# Tuning a nanobody against YdgT

Target, the enterobacterial transcription modulator YdgT: MTVLDYLLKFRKVSSLDNLEKLYDHLNYSLTNTEELINMYRAADHRRAELVSGGRLYDVGQVPKSVWRFVQ

Starting nanobody: QVQLQESGGGLVQAGGSLRLSCAASERLSDFQVMGWFRQGPGKEREFAAAILIKVGTTYYADSVKGRFTISRDNDKNTVYLQMNSLKPDDTAVYYCAASKYSYIDLRGDPEQYAYWGQGTQVTVSS

Co-folded model of the target and the binder:
Amino acid sequence: MTVLDYLLKFRKVSSLDNLEKLYDHLNYSLTNTEELINMYRAADHRRAELVSGGRLYDVGQVPKSVWRFVQ
Amino acid sequence: QVQLQESGGGLVQAGGSLRLSCAASERLSDFQVMGWFRQGPGKEREFAAAILIKVGTTYYADSVKGRFTISRDNDKNTVYLQMNSLKPDDTAVYYCAASKYSYIDLRGDPEQYAYWGQGTQVTVSS
């Protein structure tokens, strides 16, 4: 699965709490390095969207200023 | 409270090697990313290397690629920086840093690391 494929999975949830539950499940169940890296990128991207009031960004287009709000 | 402690710095002749260590006060698996930054005299702190703790994937600044190797030992809660073919421009204070989040696209940005060591001096003489 690509970064975008994982991002679309994460976009099905609307809260950080539910995002972290889905992330923890995938982090435990995935074993392939490329899949894990793609999933990690998507999770970071979705965290940035949720802290921006749910604003959607294209992959690679999250502004640097948004990342200061991600914890 | 998370604590990171660097060691292994010192004086070395150009062309020589050093291995830095960063001991963590908790399991490495509690972190997603660990890395090394360095600050030379009169320079800004710059990224050197990072490792994704779970998968072991490594990233390097262009200035050190091929000469430095980051690695980890989960049993000892320690991350290493093996530095080979050292140059006078490598002279710096080296800092270990860690994050509990995988800000993969920002791994070279010091603002994305919540935990820092005190630093260890590396001096490369000509």

The site is mostly helical. The nanobody's CDR1 touches target Y23, and CDR2 lies against target N27, T33, L36 and I37. CDR3 covers target Y40, R41, D44 and R47 and reaches the C-terminal tail, W67 to Q71.

All structures and binding changes here come from a computational model, with nothing measured. Numbering is sequential along each chain, without an antibody scheme. Every substitution is on the binder, and each variant is built from the best design so far, the template.

## 1. I104L/D105M

Relative to the starting template, I104L/D105M makes the predicted interaction weaker. In CDR3, I104 rests against target I37, Y40 and R41, and leucine keeps only Y40 of these. M105 trades the salt bridge to target R41 for packing on W67 and a backbone hydrogen bond to D44. Either substitution could be responsible.

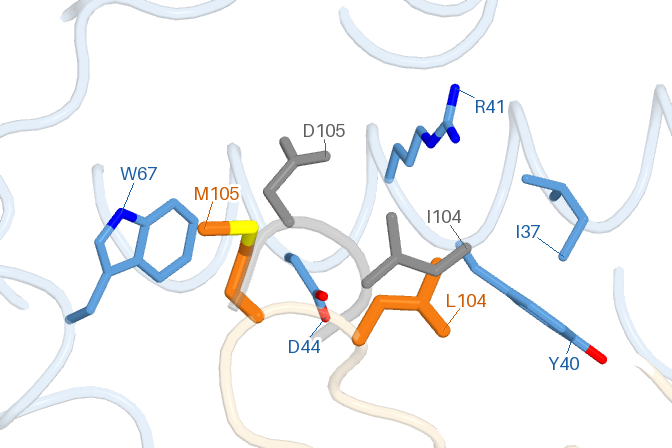
I104L/D105M by target I37, Y40, R41, D44 and W67, with old side chains gray, new ones orange and target residues blue. These views use one predicted model apiece and draw its polar contacts as dashes; the text follows the consensus of the predictions, so the two can differ.

## 2. Q32F/T57D

The computed outcome for Q32F/T57D is a large loss against the template. Q32 in CDR1 hydrogen-bonds to target Y23, and T57 in CDR2 touches target I37. Phenylalanine cannot make that bond, and aspartate brings charge to a hydrophobic contact. Both are plausible costs, but the variant cannot be placed reliably.

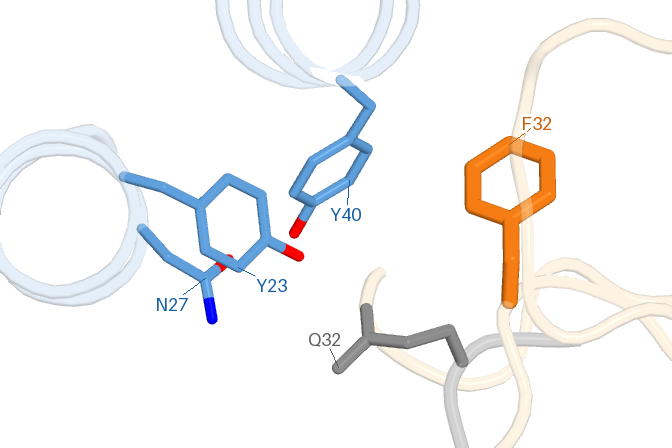
Q32F beside target Y23, N27 and Y40.

## 3. S102L/D105M/L106R

With S102L/D105M/L106R in CDR3, predicted binding goes up, and this becomes the template. L106 touched only target W67, whereas arginine lies along W67, R68 and V70 and hydrogen-bonds to their backbone. Its guanidinium group suits exposed carbonyls.

L102 offers target Y40 more hydrophobic surface than serine did. M105 gives up the salt bridge to target R41, packs against D44 and W67, and bonds to D44 through its own backbone. The credit belongs to the set.

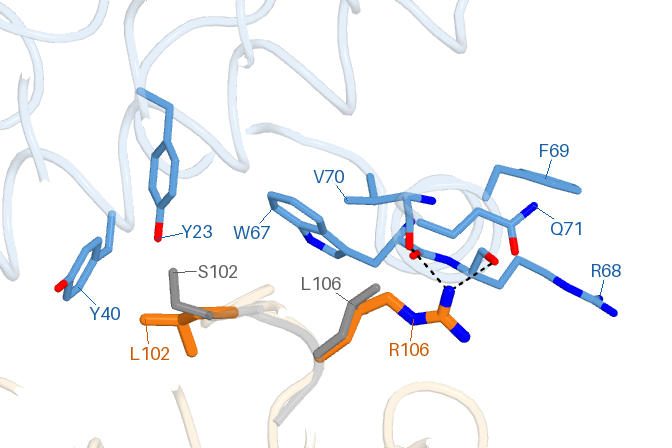
L106R and S102L by target Y40 and W67 to Q71, with the old binder laid onto the new pose.

## 4. Q32Y/L102I/M105W

For Q32Y/L102I/M105W, the model's verdict is a large loss. In the template, Q32 grazes target Y23 and N27, L102 meets target Y40, and M105 sits against target D44 and W67. The bigger rings or the altered branching may fit badly, but there is no dependable pose to check.

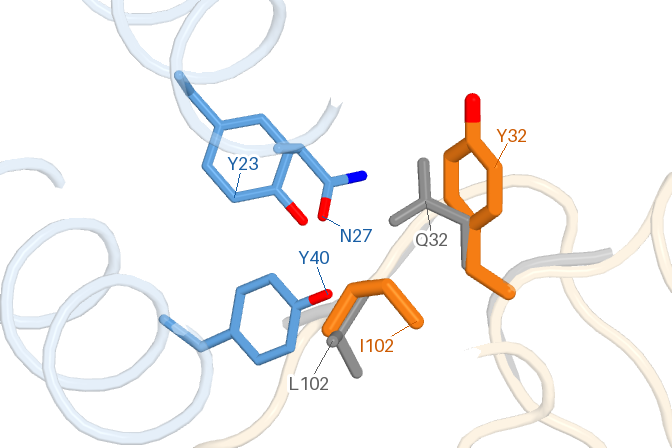
L102I and Q32Y laid onto the template's pose, near target Y23, N27 and Y40.

## 5. K54R

Compared with the template, K54R weakens the modelled interaction. This CDR2 lysine packs against target N27 and L36. Arginine keeps L36 and hydrogen-bonds to N27 and the L30 backbone, but binder L52 loses target Y40. The new bonds may not repay the lost packing.

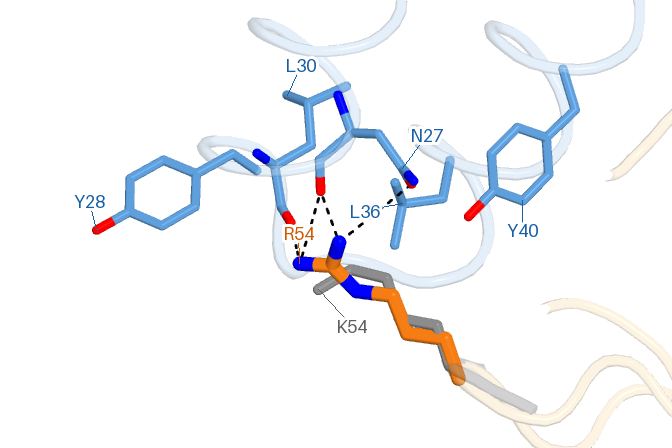
K54R among target N27, L30, L36 and Y40.

## 6. Q32N/Y59F/I104G

The predicted result of Q32N/Y59F/I104G is a heavy loss. Binder Q32 and Y59 only brush the target, while I104 packs against target Y40, R41 and D44. Glycine removes that side chain and can loosen the loop, making it a likely suspect, though it is not isolated and the pose is uncertain.

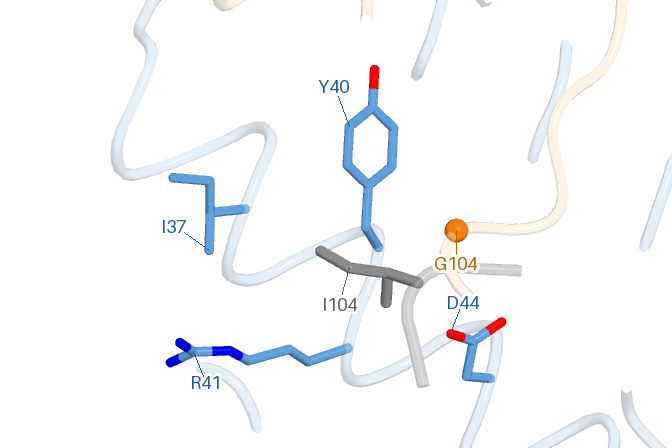
I104G facing target I37, Y40, R41 and D44.

## 7. V55I/R106Y

With V55I/R106Y, computed binding falls far below the template's. At CDR2 position 55, contact moves from target T33 and L36 to L36 and I37. Y106 touches target K64 and hydrogen-bonds to W67, but arginine's bonds along the tail backbone are gone, which may explain part of the drop.

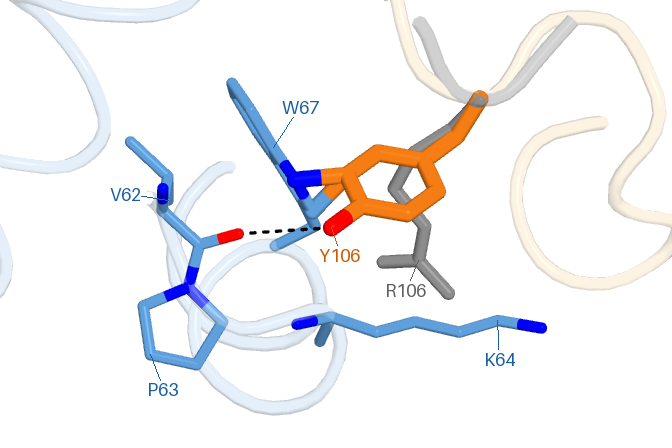
R106Y near target K64 and W67, with the old binder laid onto the new pose.

## 8. I104L

For I104L alone, the verdict is a large predicted loss. Isoleucine fits against target Y40, R41 and D44, while leucine yields no trustworthy pose. The two are isomers, so in this template shape seems to matter beyond hydrophobicity.

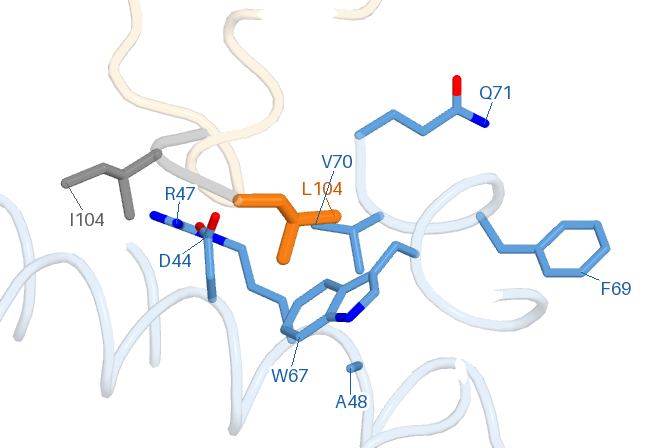
I104L laid onto the template's pose, near target D44, R47, W67 and V70.

## 9. Y59S/R106P

Relative to the template, Y59S/R106P makes the predicted interaction much weaker. Neither new residue holds a steady contact, so a light touch on target I37 and the grip on the tail both disappear. Proline has no hydrogen-bond donor to replace arginine's. The binder also shifts, taking its L52 and L102 off target Y40.

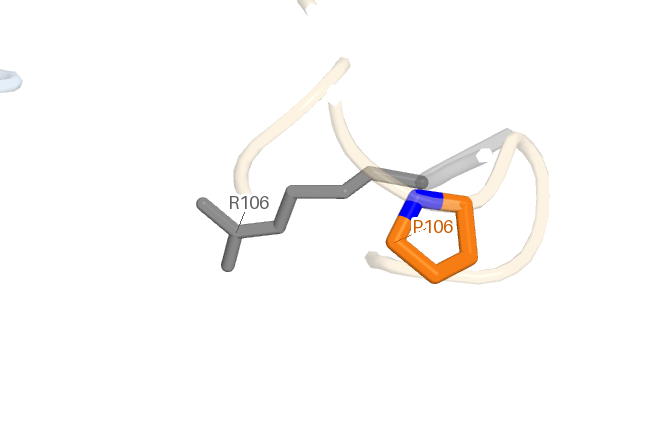
R106P, with the old binder laid onto the new pose and no target residue close enough to draw.

## 10. L52I/L102E/R106H

The modelled outcome for L52I/L102E/R106H is a large loss. Both template leucines lean on target Y40, and R106 holds the tail. Glutamate probably suits an aromatic surface poorly, and histidine lacks arginine's reach, but no reliable pose is available to test either idea.

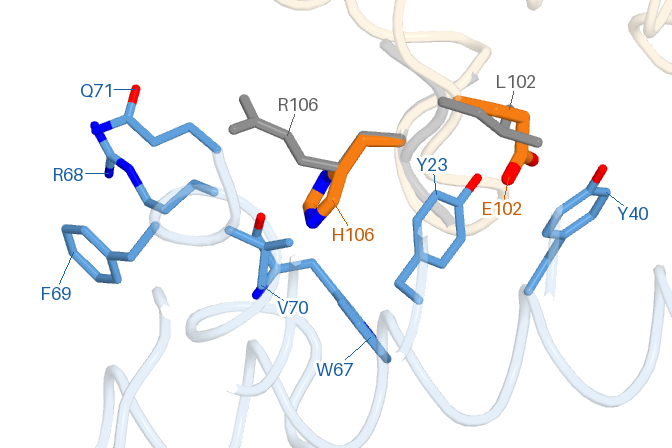
R106H and L102E laid onto the template's pose, by target Y40 and W67 to Q71.

## 11. I104N

With I104N, predicted binding drops sharply. Position 104 loses its packing on target Y40, R41 and D44 and its backbone bond to D44, ending up against target G60 as the binder shifts. A small polar side chain apparently cannot keep this part of CDR3 seated.

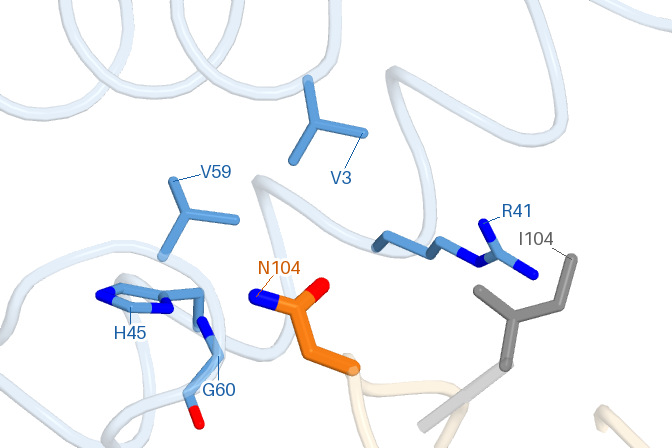
I104N near target R41, H45 and G60, with the old binder laid onto the new pose.

## 12. Y101R

For Y101R, the computed verdict is a gain, and it joins the template. The CDR3 tyrosine has no stable contact at this stage. Arginine forms a salt bridge with target E20, and binder L102 adds a backbone hydrogen bond to target R47. These appear to outweigh placing a positive charge near R47.

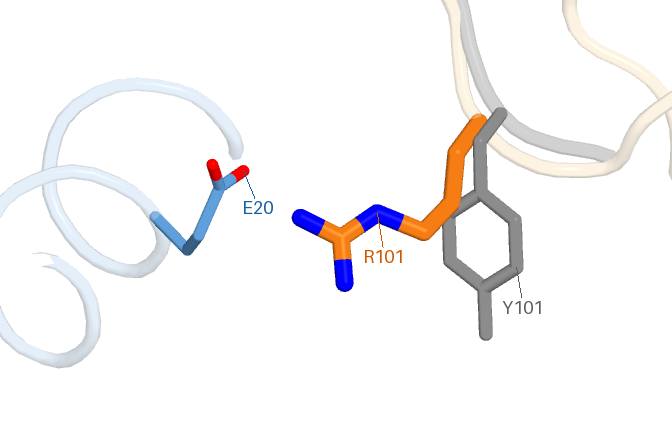
Y101R and target E20.

## 13. K54G/Y103M

Against the updated template, K54G/Y103M makes the predicted interaction far weaker. Here K54 bonds to the backbone of target N27 and L30 and packs on N27 and L36, all of which glycine forfeits. M103 keeps target V70 and Q71 but loses tyrosine's R47 contact and its bond to the Q71 backbone. Binder Q32 and L102 also lose hydrogen bonds, so the damage looks widespread.

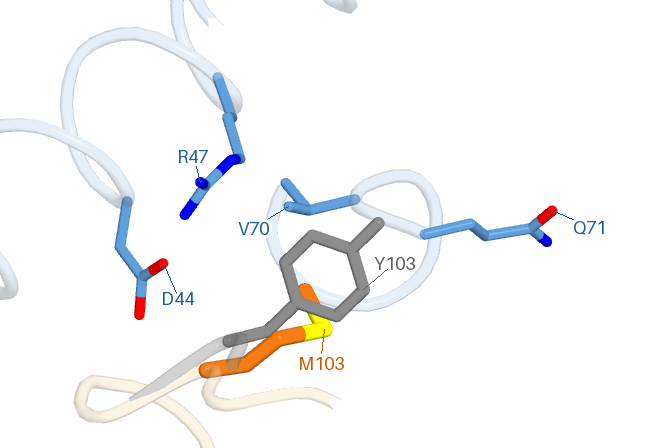
Y103M among target D44, R47, V70 and Q71.

## 14. V55F

The expected outcome for V55F is a large loss. Valine nestles against target T33 and L36, and with phenylalanine the model finds no convincing pose. The ring is probably too big for this spot.

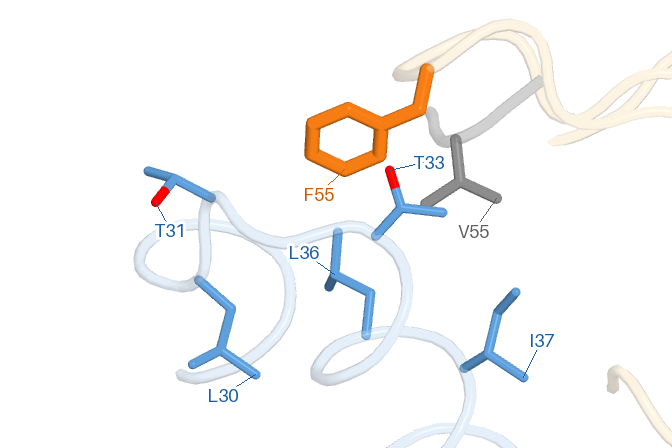
V55F beside target L30, T33, L36 and I37.

## 15. Y103I/I104L

With Y103I/I104L, predicted binding rises, and both substitutions are carried forward. I103 keeps the packing on target R47, V70 and Q71 but drops the hydrogen bond to Q71. L104 retains only its backbone bond to target D44.

These sparser contacts do not explain the gain. Since I104L hurts alone in variant 8, its effect may depend on its neighbours, now I103 and R101, or Y103I may simply outweigh its cost.

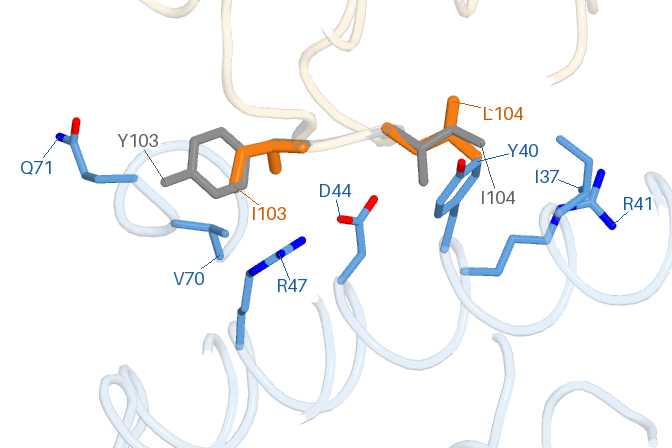
Y103I/I104L by target Y40, D44, R47, V70 and Q71.

## 16. R106Y

For R106Y alone, the model returns a large loss. Arginine bonds to the backbone of target R68 and V70. Tyrosine bonds to that of W67 and R68, and binder M105 stops packing on target D44. Tyrosine still makes reasonable contacts, so arginine's advantage may lie in its flexibility or its charge near the target's C-terminus.

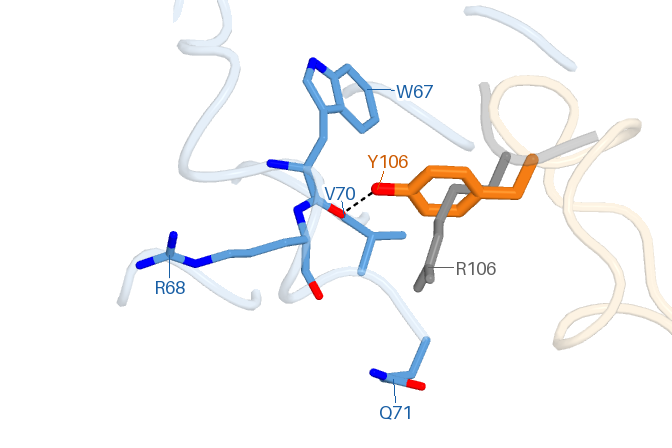
R106Y against target W67, R68, V70 and Q71.

## 17. K54H/L102I/M105H

Relative to the template, K54H/L102I/M105H makes the computed interaction much weaker. H54 loses lysine's bond to target L30, I102 keeps leucine's contacts, and H105 swaps packing on target D44 for another hydrogen bond to it. Such modest changes do not account for the size of the loss.

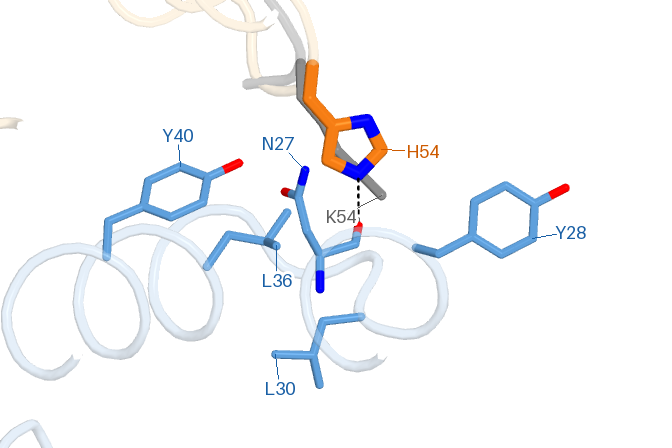
K54H among target N27, L30, L36 and Y40.

## The resulting design

Variant 15 is the best overall, with predicted binding far better than the start. It carries Y101R/S102L/Y103I/I104L/D105M/L106R, all in CDR3.

Final sequence: QVQLQESGGGLVQAGGSLRLSCAASERLSDFQVMGWFRQGPGKEREFAAAILIKVGTTYYADSVKGRFTISRDNDKNTVYLQMNSLKPDDTAVYYCAASKRLILMRRGDPEQYAYWGQGTQVTVSS

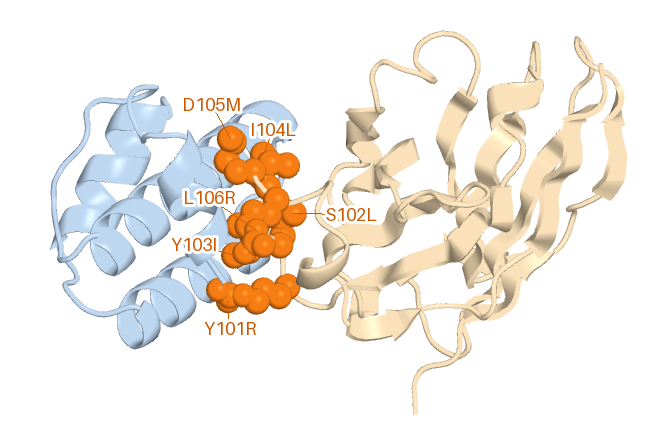
The final complex, with the target pale blue, the binder pale orange and side chains that differ from the start as orange spheres.

## What YdgT wants from a binder

The predictions favor a hydrophobic CDR3 stretch with an arginine at each end. Binder R101 pairs with target E20, and binder R106 bonds to the tail backbone. Between them, L102 covers target Y40, I103 meets target R47, V70 and Q71, and M105 touches target W67. The backbones of L104 and M105 engage target D44.

Outside CDR3, they favor keeping Q32 bonded to target Y23, L52 on target Y40, K54 reaching target N27 and L30, and a compact V55 against target T33 and L36.

They disfavor a bulky ring at binder position 55, a small polar residue at 104, and every tested replacement of K54 or R106, though several of those come only in combinations. Leucine at 104 is favored only alongside R101 and I103, so carry those three together.